# Mutating a minibinder against nicotinamide-nucleotide amidase

The starting design was a 94-residue minibinder, modelled with its β-strands and adjoining loops against a helix and nearby loops of nicotinamide-nucleotide amidase from Bacillota.

Target sequence: MISGQDEKSLGALIGEKLLVQGRTVACAESCTGGLLTSCLTDTPGSSAYVKGAVVSYTNEVKAGVLGVKQETLDSLGAVSEKTAVEMAEGVRKKLCSDYALSVTGNAGPGASEGKPVGLVFIGFASETSAFAKKFNFSGTRIEIKKTAVHEAMKLLNEELEK

Starting binder: MIYRAELFWYKFRGKKRMALIIYDEEGRILGVFRNGKMLIVQPNEELSEKNVKKLEKRIKRVVKRAKKKGYKRFDVSFEKKGNKLKVKIEEVEQ

Here is the predicted structure of the unmutated complex.
Amino acid sequence: MISGQDEKSLGALIGEKLLVQGRTVACAESCTGGLLTSCLTDTPGSSAYVKGAVVSYTNEVKAGVLGVKQETLDSLGAVSEKTAVEMAEGVRKKLCSDYALSVTGNAGPGASEGKPVGLVFIGFASETSAFAKKFNFSGTRIEIKKTAVHEAMKLLNEELEK
Amino acid sequence: MIYRAELFWYKFRGKKRMALIIYDEEGRILGVFRNGKMLIVQPNEELSEKNVKKLEKRIKRVVKRAKKKGYKRFDVSFEKKGNKLKVKIEEVEQ
């Protein structure tokens, strides 16, 4: 409808959709360290739709706070599709949000769990579905974190259109 | 002050519904009207609890008319008249 007028940020678009629906989102972050939630809250008034976040930086927090299964962590590791799904489901339940995003991955510079730098899984959970997407990002630690945040917000924005 | 507002569609229990979002001059969200209620996201003197019932009443009329005519964008303005605050909502050509 409106083209070329004041390019809206991805965060603002997400906020509009969540506010229109009267729905909320929560985040479970690992490698992004809180940056995803920070970017979502950059939009003024975001407290109306961002419930909060858990930065599950260690496996103990993933299991103990988010309910990620120990078997998943032991067999597949923290950087895995299943862990990302369980993180998203866990924070959605813990914070009683309608939607959840999760991010777990290896931002580098060192390898982790025998997995390459730039391997990142981004999870999504709602009342009716839960899944994760696998990404292989390039760049510095900070660039990988920023790209992961962008892709997580993009995923949420796309799911809100459905 | 004149605030831009836009109508959006959303689904609720299989039915399409309309919501109206009110923006400041920089495009930031000030409030949202949904399900007959106004949520004030960033309160100010004009968009406040004091005005919310009057604003809800005016928006209900506008949303009903816009549904029939296809208008999507509106200007919302407030005019102080004595100790009372009048709310005007006008369609904006798209």

The binder's Phe8, Tyr10, Ala19 and Ile21 gathered around Val20 of the target helix, while its Ile29, Val32 and Val41 covered target Leu19. Binder Tyr23 hydrogen-bonded to target Glu16, Arg34 lay across target Val20, Gln21 and Gly22, and Arg28 and Gln42 rested on target Pro44.

All structures and changes in binding described here were computed, and none was measured. Each candidate was made from, and compared with, the best design so far, called the template. Mutations always refer to the binder.

Candidate 1. Ile29Ala with Arg73Leu was expected to leave affinity about unchanged. Ile29 had lain against target Glu16 and Leu19, whereas the small alanine only grazed Leu19. Position 73 lost a faint contact with target Gln5, and the binder shifted. A full-sized isoleucine therefore seemed dispensable, but neither mutation was kept.

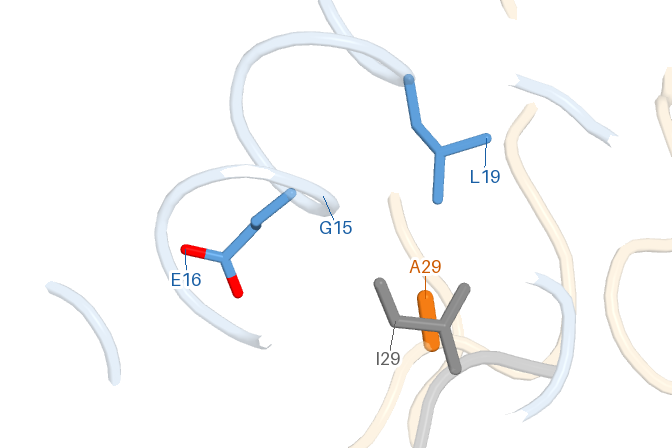
Ile29Ala beside target Gly15, Glu16 and Leu19, with the old side chain gray, the new one orange and target residues blue. In every panel, a dashed line is a polar contact in that particular model; the text goes by what most predictions agree on, which may be fewer bonds.

Candidate 2. Together, Glu6Leu, Tyr10Arg and Glu93Lys were expected to reduce affinity. Tyr10 had covered target Val20 and Gln21, while Glu6 only brushed target Lys8 and Glu93 had no stable contact. The variant could not be placed reliably. Trading an aromatic ring for a charge beside a valine was a plausible cause, though not an isolated one.

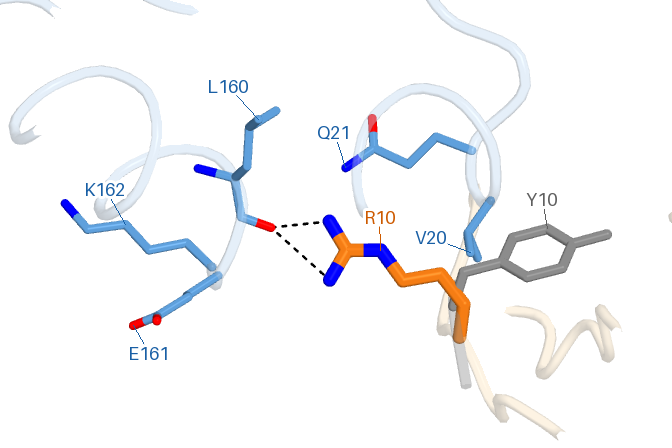
Tyr10Arg with target Val20, Gln21, Leu160, Glu161 and Lys162.

Candidate 3. The combination of Tyr23His, Arg34Phe and Leu39Asn was also expected to reduce affinity, and its binding position was uncertain. It removed the hydroxyl that bonded to target Glu16, the arginine spanning target Val20 to Gly22, and a leucine at the fringe of target Leu19 and Ala48. Any of these losses could have contributed.

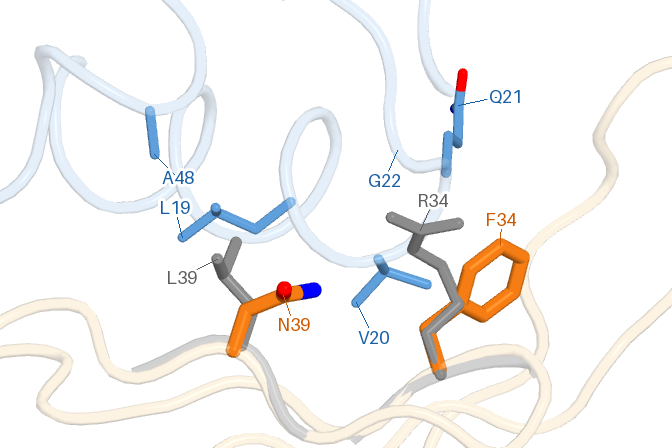
Arg34Phe and Leu39Asn near target Leu19, Val20, Gln21, Gly22 and Ala48, with the variant laid onto the earlier design's pose.

Candidate 4. Ile29Asn and Arg34Ser were expected to reduce affinity sharply, and no dependable complex emerged. Asparagine put a polar amide where isoleucine had met target Leu19, and serine probably lacked the reach to cover target Val20 to Gly22 as arginine had.

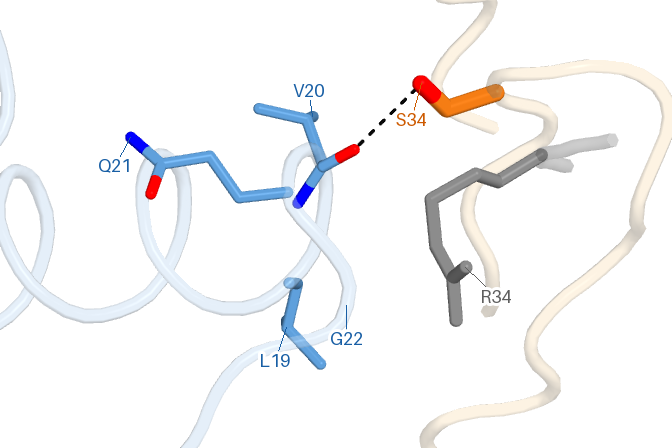
Arg34Ser with target Leu19, Val20, Gln21 and Gly22.

Candidate 5. Ile29Val paired with Glu93Leu was expected to enhance affinity. As the binder shifted, valine kept the contact with target Leu19 but gave up the one with Glu16. Position 93 made no lasting contact in either form. The contacts did not explain the gain, although valine, unlike asparagine, preserved a nonpolar partner for Leu19. This candidate became the template.

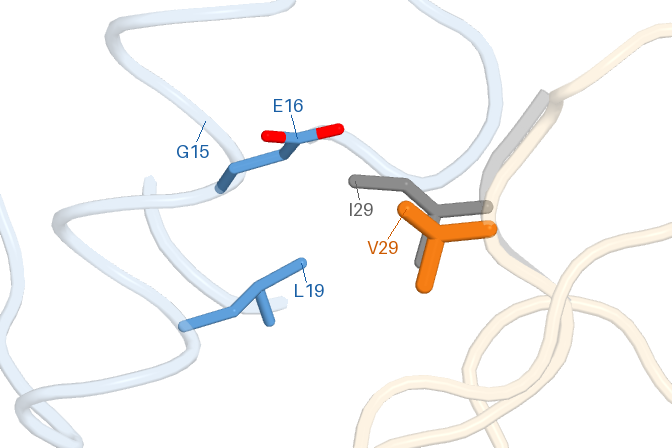
Ile29Val beside target Gly15, Glu16 and Leu19.

Candidate 6. Phe8Lys, Phe12Glu and Leu39Gln were jointly expected to enhance affinity. Phe8 had packed against target Val20; lysine kept that contact and added a salt bridge to target Glu16. Its hydrocarbon stem and charged tip suited a site where nonpolar and acidic residues sit one helical turn apart. Glu12 came into faint contact with target Arg23, and Gln39 remained peripheral.

Elsewhere, binder Tyr10 gained contact with target Gln21, Ile21 lost contact with target Glu16, and Arg34 exchanged a hydrogen bond to the backbone of target Gln21 for one to that of Leu19. The salt bridge offered the simplest explanation, but it was not tested alone. All three mutations were carried forward.

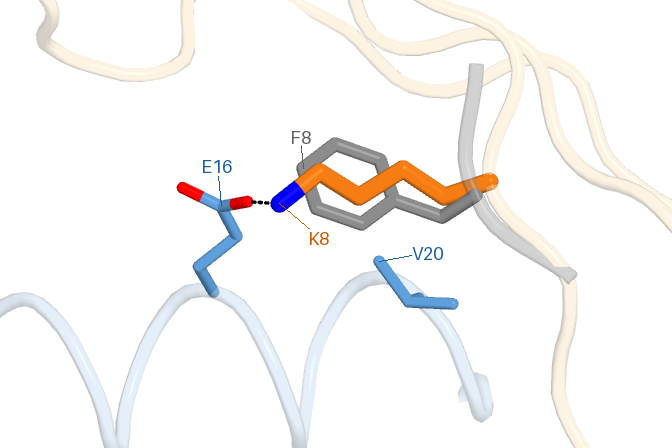
Phe8Lys with target Glu16 and Val20.

Candidate 7. Affinity was expected to fall with Arg34Asn and Gln42Met. Arginine had hydrogen-bonded to the backbone of target Leu19 and Val20 while lying against Gln21 and Gly22. The shorter asparagine retained only the bond to Val20. Methionine rested on target Pro44 as glutamine had, so position 34 was the likelier cause. New packing by binder Ala19 on target Val20 and binder Ile21 on target Glu16 apparently did not compensate.

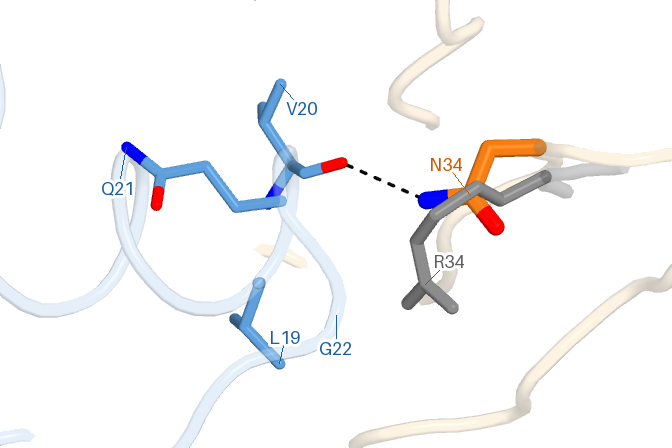
Arg34Asn with target Leu19, Val20, Gln21 and Gly22.

Candidate 8. The single mutation Val32Asn was expected to reduce affinity greatly. Valine had packed against target Leu19, and with asparagine the binder had no convincing placement. The side chains are similar in size, which suggested that the cost lay in burying an amide against leucine, or in losing a residue well suited to a β-strand.

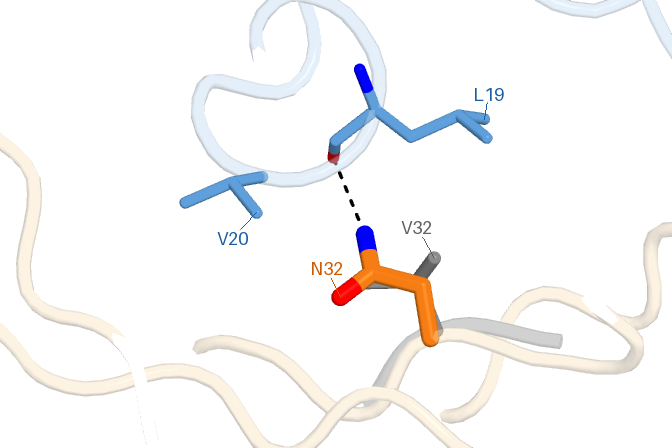
Val32Asn beside target Leu19 and Val20.

Candidate 9. Tyr10Arg with Gln42Asp was expected to cause a large drop in affinity. Arginine still lay against target Val20 and Gln21, as tyrosine had, but brought its positive charge close to target Arg23. Aspartate lost glutamine's contact with target Pro44. The binder shifted, and its Arg34 lost the hydrogen bond to the backbone of target Val20. Repulsion and lost contacts presumably outweighed a new salt bridge from binder Glu12 to target Arg23 and new packing of binder Ala19 on target Val20.

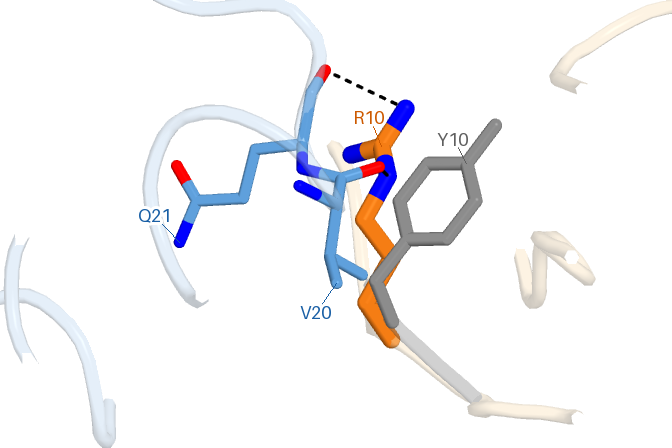
Tyr10Arg with target Val20 and Gln21.

Candidate 10. Combining Ile21Ala and Tyr23Arg was expected to reduce affinity. Alanine no longer reached target Val20. Arginine formed a salt bridge with target Glu16, replacing both the hydrogen bond and the packing of tyrosine, and binder Arg34 lost its bond to the backbone of target Val20. A new charge pair was thus no guarantee of improvement, though the effects of the two mutations could not be separated here.

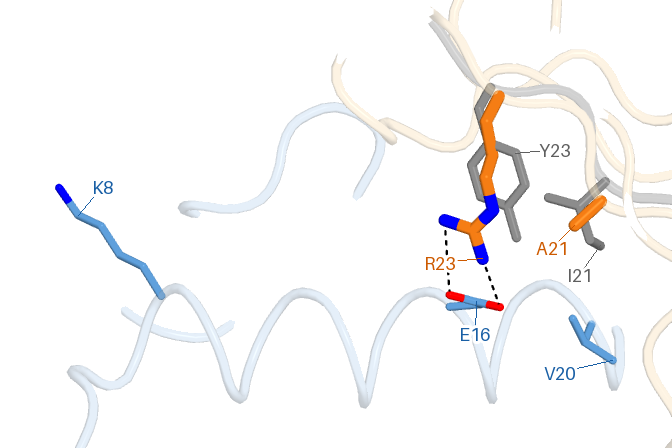
Tyr23Arg and Ile21Ala with target Lys8, Glu16 and Val20.

Candidate 11. Tyr23Arg, Arg28Asp and Arg34Tyr were expected to reduce affinity severely, leaving the binder's position unresolved. The template had used these residues to engage target Glu16, Pro44 and the stretch from Leu19 to Gly22, respectively. Disturbing all three at once probably removed too much support.

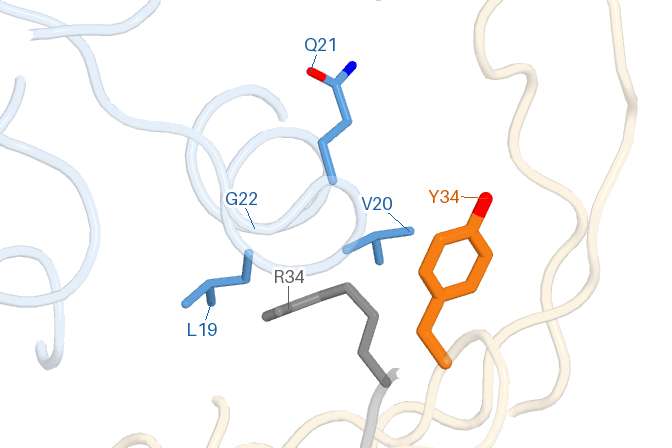
Arg34Tyr with target Leu19, Val20, Gln21 and Gly22.

Candidate 12. Arg13Lys was expected to have little effect on affinity. The mutation conserved the charge at a loop position where neither side chain touched the target consistently. The template was retained.

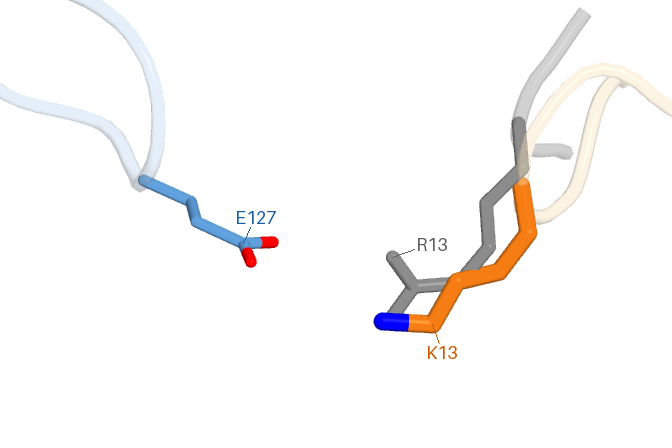
Arg13Lys with target Glu127.

Candidate 13. Met18Gln together with Arg28Tyr was expected to enhance affinity. Arg28 had rested on target Pro44 alone, whereas tyrosine spread across Ala12, Thr43 and Pro44. Binder Val41 also gained contact with target Ala48. Aromatic rings pack well against proline and small side chains, and position 18 stayed clear of the target, so the tyrosine was the probable, though unproven, source of the gain. Both mutations entered the template.

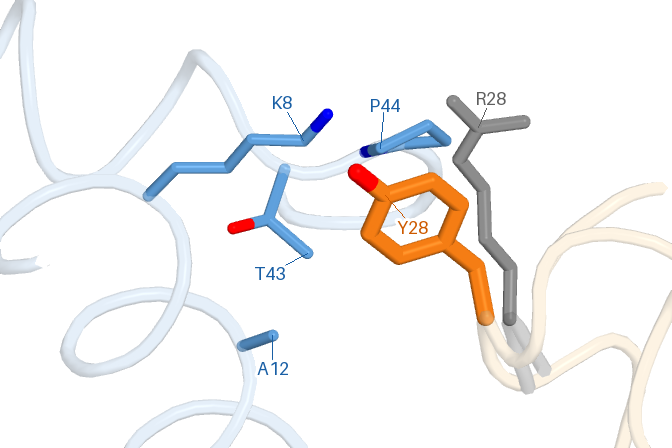
Arg28Tyr with target Lys8, Ala12, Thr43 and Pro44.

Candidate 14. On its own, Arg34His was expected to reduce affinity. In this template, arginine hydrogen-bonded to the backbone of target Leu19 and packed against Gln21 and Gly22. Histidine bonded to the backbone of both Leu19 and Val20 but lost the packing. Hydrogen bonds alone seemed insufficient, and arginine's long, flexible chain probably mattered too.

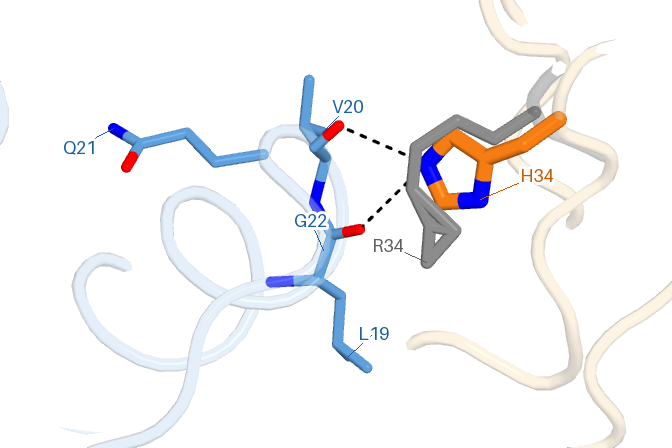
Arg34His with target Leu19, Val20, Gln21 and Gly22.

Candidate 15. Ile21Ala, this time alone, was expected to enhance affinity. Isoleucine had packed against target Val20, which alanine only skimmed, and binder Val41 lost its contact with target Ala48. These changes did not account for the gain. The result did point to Tyr23Arg as the likelier liability in candidate 10, although the templates differed. The alanine was kept.

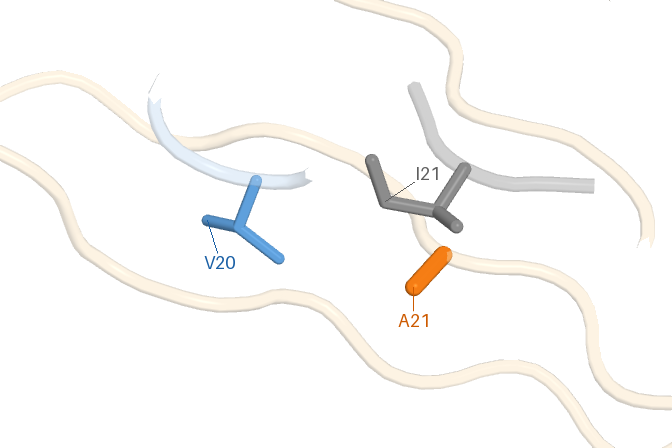
Ile21Ala beside target Val20.

Candidate 15 was the best design overall, with a confidently modelled interface and a predicted affinity far above that of the start. It carried Phe8Lys, Phe12Glu, Met18Gln, Ile21Ala, Arg28Tyr, Ile29Val, Leu39Gln and Glu93Leu.

Final binder: MIYRAELKWYKERGKKRQALAIYDEEGYVLGVFRNGKMQIVQPNEELSEKNVKKLEKRIKRVVKRAKKKGYKRFDVSFEKKGNKLKVKIEEVLQ

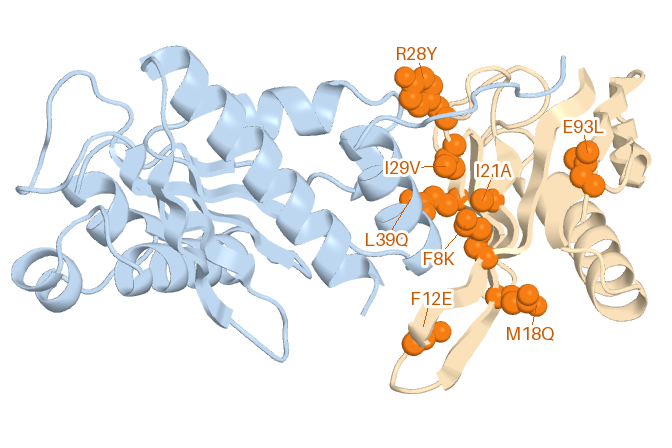
The final complex, with the target pale blue, the binder pale orange and the side chains that differ from the start shown as orange spheres.

The predictions favored a binder that covered target Leu19 and Val20 with nonpolar surface and met the surrounding polar groups with matching side chains. Valines at binder positions 29, 32 and 41 enclosed Leu19, while Tyr10 and the stem of Lys8 covered Val20, where a small residue was preferred at position 21 in the final setting. Target Glu16 was served by a salt bridge from Lys8 and by the hydroxyl and ring of Tyr23. Binder Arg34 supplied both backbone hydrogen bonds and reach to target Gly22, and every candidate that replaced it fared worse. Around target Pro44, the favored design placed an aromatic ring at position 28 and kept Gln42.

The predictions argued most directly against asparagine at position 32 and histidine at 34. With less certainty, because other mutations accompanied them, they also disfavored asparagine at 29, a positive charge at 10 near target Arg23, replacement of Tyr23, and aspartate at 28 or 42.